# Designing a minibinder against arsenate reductase ArsC

The target is arsenate reductase ArsC from Microbacteriaceae.

Target sequence: MTTSRDETDRTQASADAAAGDATDATTASASPAVPTVLFVCVHNAGRSQMAAGWLQSLAGDRVEVMSAGSAPKEQVNPVAVEAMAEVGVDIAGNAPKVLTVDAVRESDVVITMGCGDACPIFPGKRYEDWDLQDPSGQGIDTVRIIRDEIRGRVEQLLDEIAPVEADAGVGRD

Starting binder: QTYEFEMPEEEAQRLYERYRRFFRRYMRTGDEEEYERVRERVRRGEGPQAYALFRFMHRLFVRAAREQ

The two are predicted to dock like this:
Amino acid sequence: MTTSRDETDRTQASADAAAGDATDATTASASPAVPTVLFVCVHNAGRSQMAAGWLQSLAGDRVEVMSAGSAPKEQVNPVAVEAMAEVGVDIAGNAPKVLTVDAVRESDVVITMGCGDACPIFPGKRYEDWDLQDPSGQGIDTVRIIRDEIRGRVEQLLDEIAPVEADAGVGRD
Amino acid sequence: QTYEFEMPEEEAQRLYERYRRFFRRYMRTGDEEEYERVRERVRRGEGPQAYALFRFMHRLFVRAAREQ
Repeated sequence: MTTSRDETDRTQASADAAAGDATDATTASASPAVPTVLFVCVHNAGRSQMAAGWLQSLAGDRVEVMSAGSAPKEQVNPVAVEAMAEVGVDIAGNAPKVLTVDAVRESDVVITMGCGDACPIFPGKRYEDWDLQDPSGQGIDTVRIIRDEIRGRVEQLLDEIAPVEADAGVGRD
Repeated sequence: QTYEFEMPEEEAQRLYERYRRFFRRYMRTGDEEEYERVRERVRRGEGPQAYALFRFMHRLFVRAAREQ
């Protein structure tokens, strides 16, 4: 009856062989994830919100889009909301949020817009810094100009990171 | 301009923190002679990936100062 505990441990070792069936425990995932783009400005109320709105609108599910601020405001800039609504992009329900390390780690592309040293830098990610006028305190005519400059930059970025396959004869109407 | 850095994460973090401390001082002091001395040291001695990071961070800090 007082068998050595070691004999029992050997039985446990033999059980591992059945549990070691690694035939497809490897998630040989070939599912290509879409690129994740993070837009960062100071307040997450103007530039990064308009950029995120444009990219989401133009790319649909070809990308994932996030935005954040190093010192977020309480709400999205109402003039930016109005300017984007004029072009059919709804950002009114968004909430400015603080930039986190995790958001950067999760992204493939990081676009900075005046956040200084708040954005951590990790290897293997695409970084760009966009020199855009701050829409805070500006009237609608100025914000429209900023909105349209952002669209152009977003279109160029989208072409580089998630190009549309033009062969399908898509949407020529 | 697009930036992508190919170095071990620990090295990237070490360089980032060192350059961040330098740029915080530079933005406070405006010392152009110190800036040029440090830039040249990085350019000559720390490798092309470190220099690319230094240049990217310089751009970020200059823009942040203009936003103030």

All structures and binding effects described here are predicted by computation, and none is measured.

## Helix 3 and the N-terminal loop

What happens when the binder's Leu60, in helix 3, is swapped to Met?

Prediction: binding is reduced. Leucine rests against the target's Thr112 and Asp129, while methionine reaches only Thr112. The flexible, unbranched chain may fit this spot less snugly. The starting design remains the parent, the best so far and the basis for the next candidate.

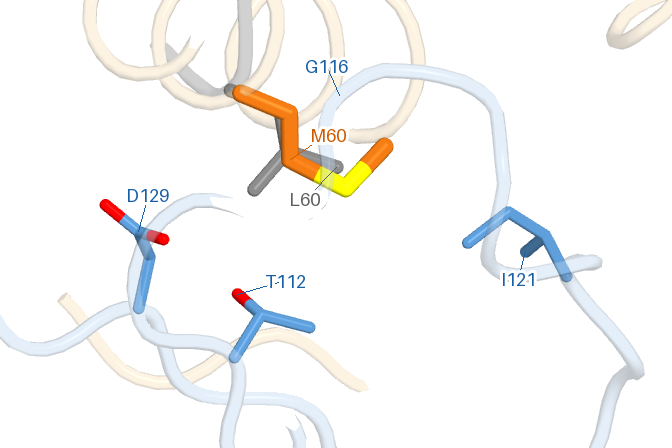
Leu60 to Met near target Thr112 and Asp129, with the old side chain gray, the new one orange and target residues blue. Only one of the repeated predictions is pictured each time, with dashes for its possible hydrogen bonds; the description keeps to bonds found in a majority of the models.

How does Thr2 to Val, in the binder's N-terminal loop, fare?

Prediction: the candidate binds more tightly and becomes the parent. Threonine lies against the target's Arg126 and hydrogen-bonds to Glu128. Valine gives up that bond but packs against both residues, suggesting that their carbon stems suit a nonpolar neighbour.

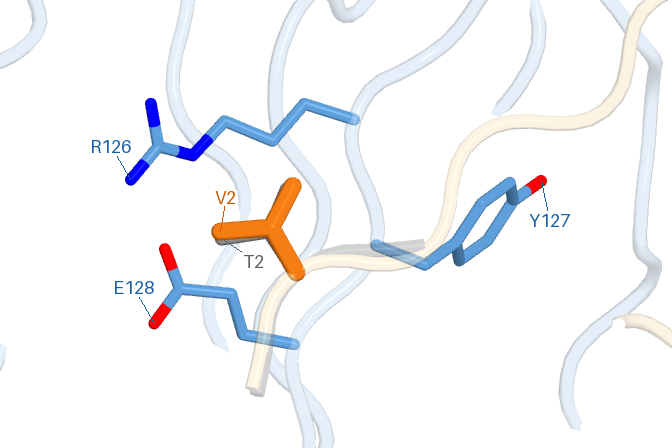
Thr2 to Val beside target Arg126 and Glu128.

What about Glu4 to Arg, Phe5 to Tyr and Leu60 to Gln together?

Prediction: binding is greatly reduced. Arg4 meets the target's Arg126, Tyr5 keeps phenylalanine's contacts, and Gln60 hydrogen-bonds to the target's Thr112 and Asp129. Elsewhere, binder Ala12 leaves target Pro123, and binder Arg59 loses its bond to the Asp129 backbone. The new hydrogen bonds may not repay the water they displace, but no single swap can be blamed.

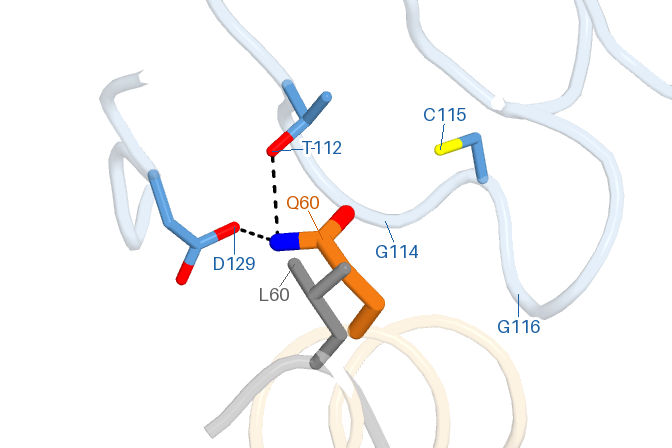
Leu60 to Gln near target Thr112, Gly116 and Asp129.

What does Phe56 to Val do in helix 3?

Prediction: this candidate binds far more weakly. The ring covers the target's Ile121 and Tyr127, whereas valine makes no lasting contact. The binder's Phe5 also loses Tyr127, and its Arg59 loosens on target Asp129, so the large ring probably supports the surrounding interface too.

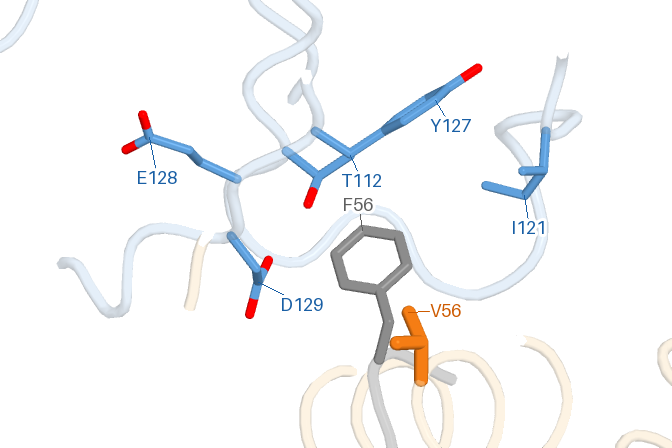
Phe56 to Val with target Ile121, Tyr127 and Asp129.

And Phe5 to Leu, in the loop?

Prediction: it underperforms the parent in silico. The backbone hydrogen bond to the target's Gly124 survives, but the side chain trades Ile121 and Tyr127 for Pro123. Leucine is hydrophobic, yet apparently cannot span the same patch.

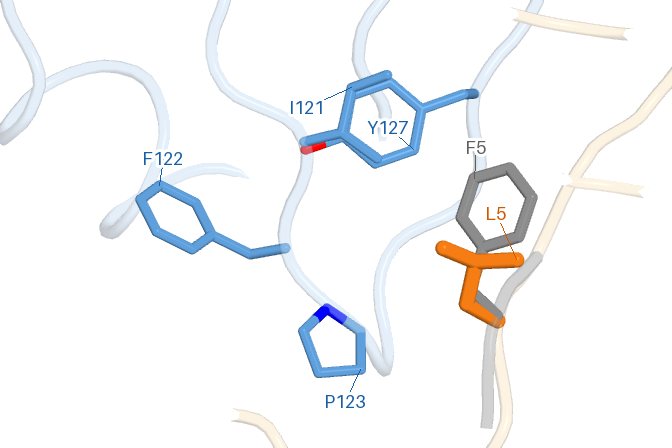
Phe5 to Leu near target Ile121, Pro123 and Tyr127.

How do Val2 to Glu, Phe56 to Ser and Leu60 to Asn fare together?

Prediction: binding is reduced. Glu2 forms a salt bridge with the target's Arg126 but sits near the like-charged Glu128. Ser56 gives up Ile121 and Tyr127, while Asn60 hydrogen-bonds to Thr112, Asp129 and the target backbone from Gly114 to Gly116. Losing the ring plausibly contributes, as it is costly with valine, though the effects are not separated here.

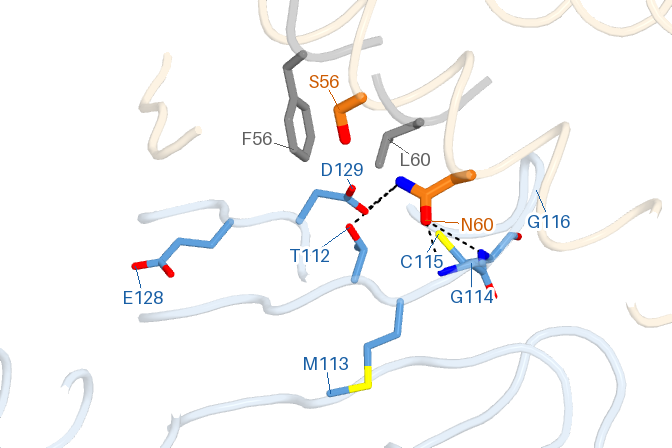
Leu60 to Asn and Phe56 to Ser near target Thr112, Gly114, Cys115, Gly116 and Asp129.

## Along the helices

What follows from Ala12 to Lys, in helix 1?

Prediction: the candidate binds far worse. Alanine sits against the target's Pro123, and with lysine the complex cannot be modelled with confidence. No new contacts can be read, but a long, charged chain may be unwelcome beside this nonpolar loop.

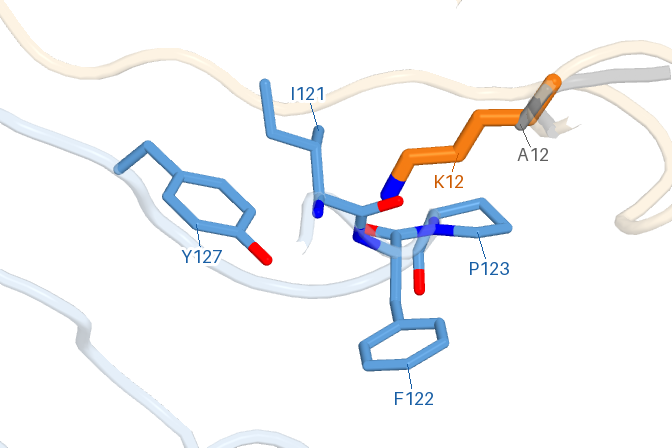
Ala12 to Lys, laid onto the earlier design's pose, near target Ile121, Phe122 and Pro123.

What about Arg20 to Lys, further along helix 1?

Prediction: binding weakens. Lysine still touches the target's Asp117 but loses arginine's salt bridge, and binder Ala12 slips off target Pro123. The charge is the same, so arginine's reach and broad, forked tip probably matter.

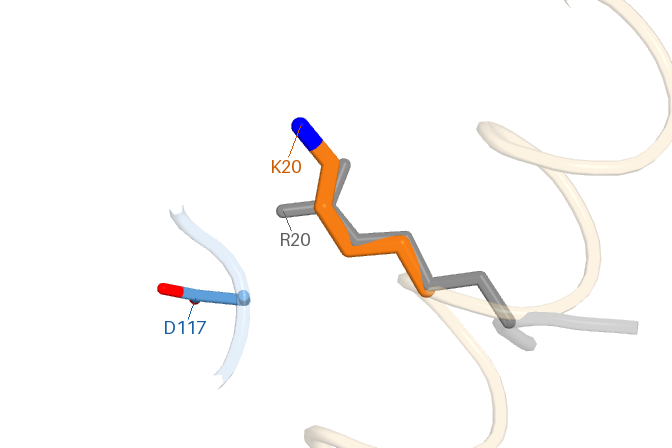
Arg20 to Lys beside target Asp117.

How does Gly45 to Glu, in helix 2, compare?

Prediction: binding is improved, and the swap is carried forward. Neither residue holds a contact with the target, so contacts do not explain the gain. Glutamate generally favors a helix more than glycine does, which might steady the binder.

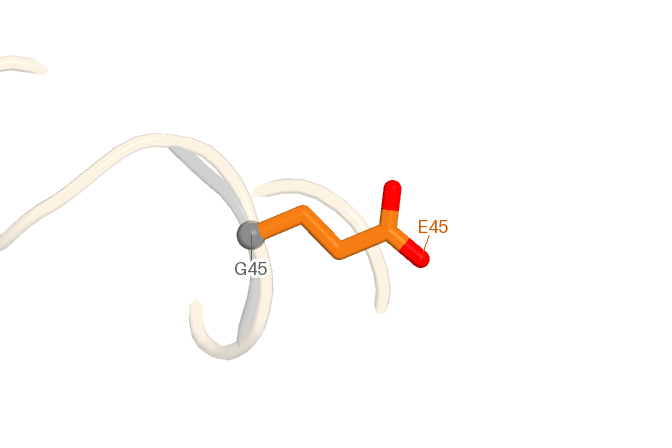
Gly45 to Glu, with the old binder laid onto the new pose and no target residue close enough to draw.

What happens with Ala12 to Ile, Phe22 to Ile and Glu67 to Ala?

Prediction: the candidate outperforms the parent in silico and replaces it. Ile12 extends alanine's contact with the target's Pro123 to Ile121 and Phe122, while position 22 stays off the interface. Ala67 gives up a salt bridge to the target's Arg47 but escapes the like charge of Asp134. The binder's Leu60 and Arg63 lose some packing. A fuller hydrophobic fit at position 12 could explain the gain, but the three swaps share the credit.

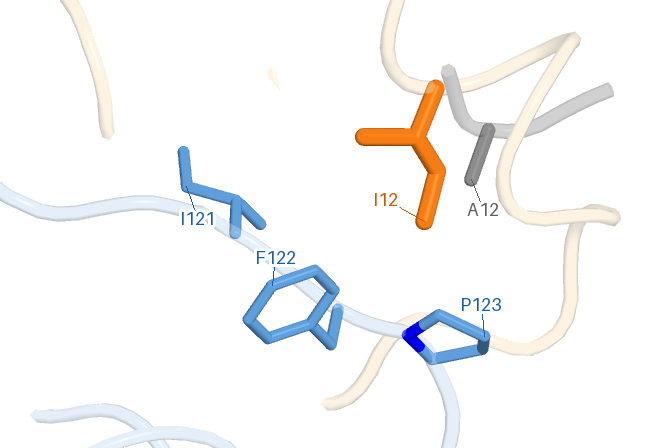
Ala12 to Ile against target Ile121, Phe122 and Pro123.

What does Tyr16 to His do in helix 1?

Prediction: binding is essentially unchanged, and the parent stays. Tyrosine hydrogen-bonds to the backbone of the target's Asp117 and leans on Ile121, while histidine only grazes them. Binder Leu60 regains target Asp129, so either that compensates or tyrosine's contacts add little.

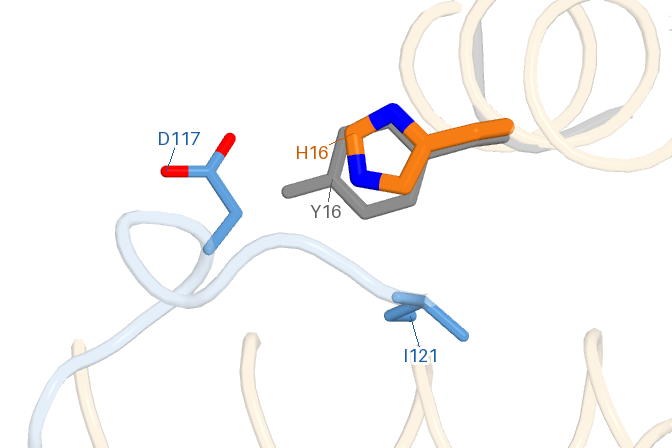
Tyr16 to His near target Asp117 and Ile121.

## The loop and its neighbouring helices

How does Glu4 to Thr fare in the loop?

Prediction: it binds about as well as the parent and is not kept. Glutamate merely brushes the target's Lys125, and threonine rests on Gly124 instead. Neither contact seems to carry much weight.

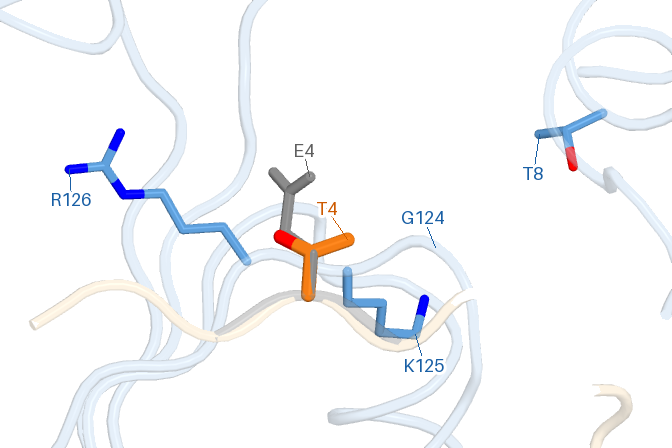
Glu4 to Thr near target Gly124 and Lys125.

And Glu17 to Ala, in helix 1?

Prediction: binding stays about level, so Glu17 remains. Neither side chain engages the target, which fits a position with little role in binding.

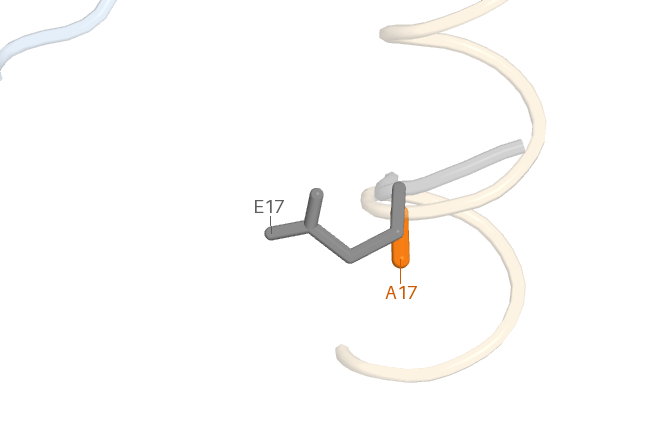
Glu17 to Ala, with no target residue close enough to draw.

What comes of Phe5 to Met?

Prediction: the candidate binds more weakly. Methionine keeps the target's Tyr127 and the backbone bond to Gly124 but, like leucine, misses Ile121. Both results suggest that this position needs to span Ile121 and Tyr127 together.

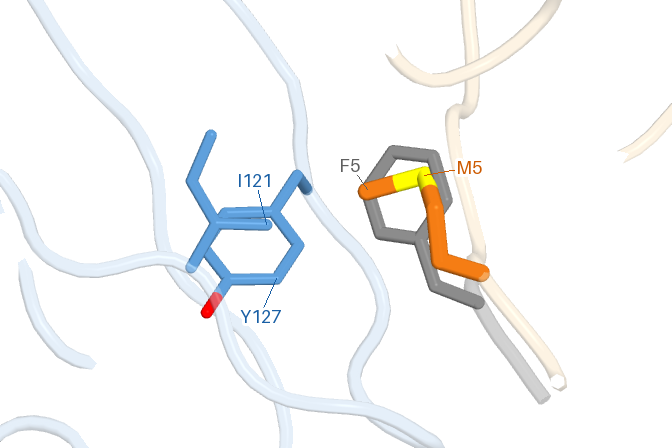
Phe5 to Met, with the old binder laid onto the new pose, near target Ile121 and Tyr127.

What about Arg18 to Glu, Tyr26 to Leu and Leu60 to Ile?

Prediction: binding is reduced. Binder positions 18 and 26 are off the interface before and after, and position 60 shifts from the target's Thr112 to Asp129. Isoleucine's branch near the backbone may fit poorly, or the other swaps may unsettle helix 1.

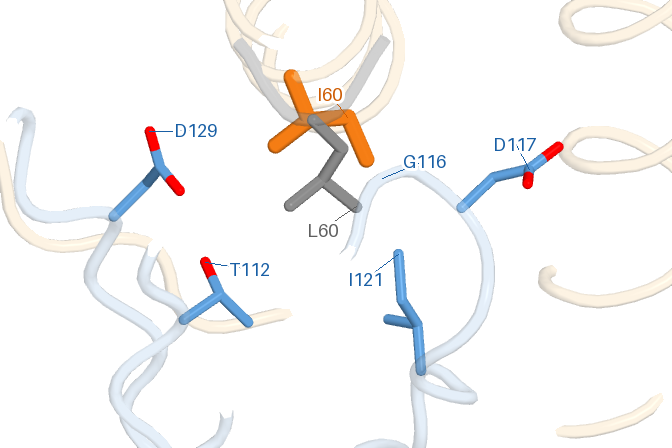
Leu60 to Ile near target Thr112 and Asp129.

How do Phe5 to Trp, Met7 to Phe and Phe61 to Tyr compare with the parent?

Prediction: they underperform by a wide margin in silico. Trp5 keeps the target's Ile121, Tyr127 and Gly124, position 7 still only skims Pro123, and Tyr61 adds a hydrogen bond to Asp117. These contacts do not account for the drop, although the added bulk could strain the fit.

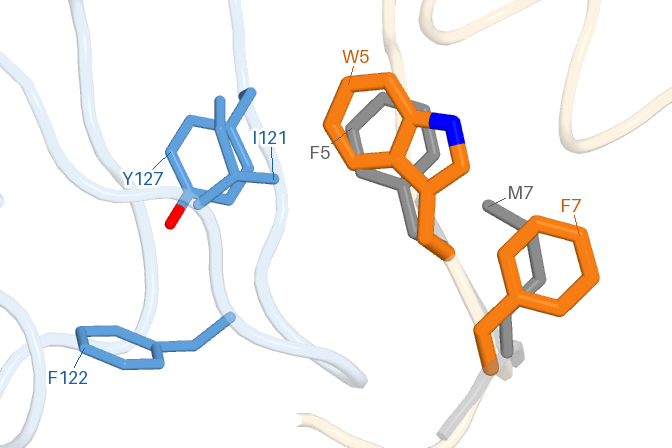
Phe5 to Trp and Met7 to Phe near target Ile121, Phe122 and Tyr127.

What does Val2 to Ile do?

Prediction: binding is about the same, and valine stays. Both lie against the target's Arg126 and Glu128, so the extra carbon appears to add nothing.

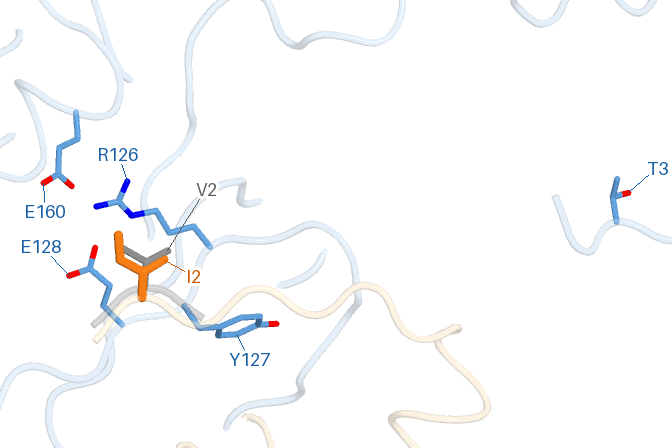
Val2 to Ile beside target Arg126 and Glu128.

What happens with Phe5 to Tyr, Arg55 to Leu and Ala64 to Ser?

Prediction: binding is much weaker. Tyr5 preserves phenylalanine's contacts, and position 55 remains clear of the target. Ser64 hydrogen-bonds to the backbone of the target's Gly116, which alanine only brushes. The contacts leave the loss unexplained. Both candidates with Tyr5 fare far worse, hinting at a poorly accommodated hydroxyl, but each carries other swaps.

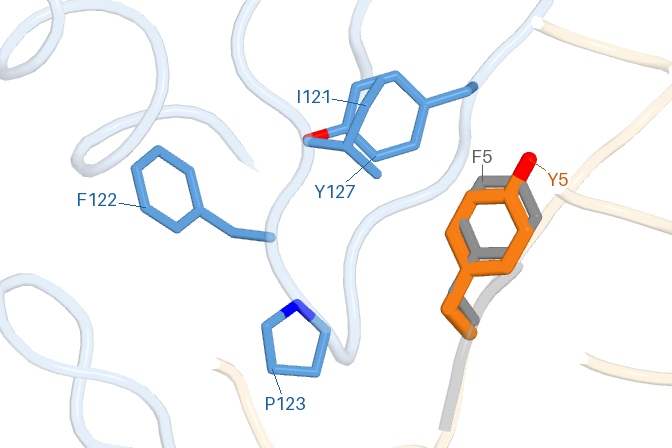
Phe5 to Tyr near target Ile121 and Tyr127.

## The interface as a whole

The best design carries Thr2 to Val, Gly45 to Glu, Ala12 to Ile, Phe22 to Ile and Glu67 to Ala. It is predicted to bind far better than the start, with a confidently modelled interface.

Final binder: QVYEFEMPEEEIQRLYERYRRIFRRYMRTGDEEEYERVRERVRREEGPQAYALFRFMHRLFVRAARAQ

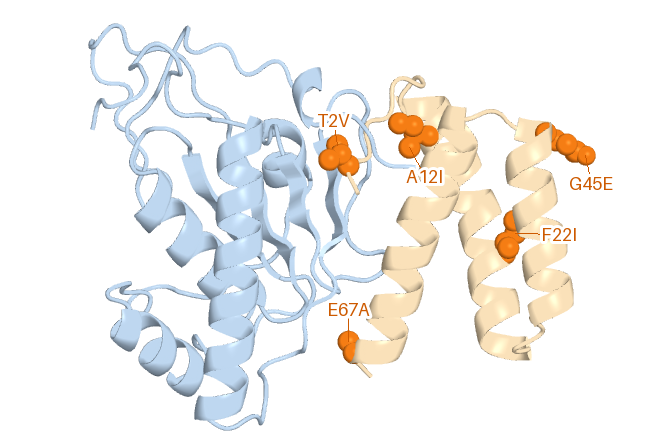
The final complex, with the target pale blue, the binder pale orange and side chains that differ from the start as orange spheres.

The predictions favor hydrophobic cover for the target's Ile121 and Tyr127, supplied by the binder's Phe5 and Phe56 with Leu53 alongside. They favor Val or Ile at binder position 2 and leucine at 60. Isoleucine appears to suit position 12, though it is never tested alone. Backbone hydrogen bonds from binder Tyr3 and Phe5 tie the loop to target Tyr127 and Gly124.

Around this core, the model pairs charges: binder Arg20 with target Asp117, binder Arg59 with Asp129, binder Arg63 with Asp129 and Asp131, and binder Glu9 with Arg105. Of these, only Arg20 is tested directly. Away from the target, Glu is favored over Gly at binder position 45.

The predictions argue against losing the ring at binder position 5 or 56, and against lysine at 12 or 20. Larger rings at 5 and polar residues at 60 appear only in combinations predicted to bind worse, so they warrant caution, even when they come with new hydrogen bonds.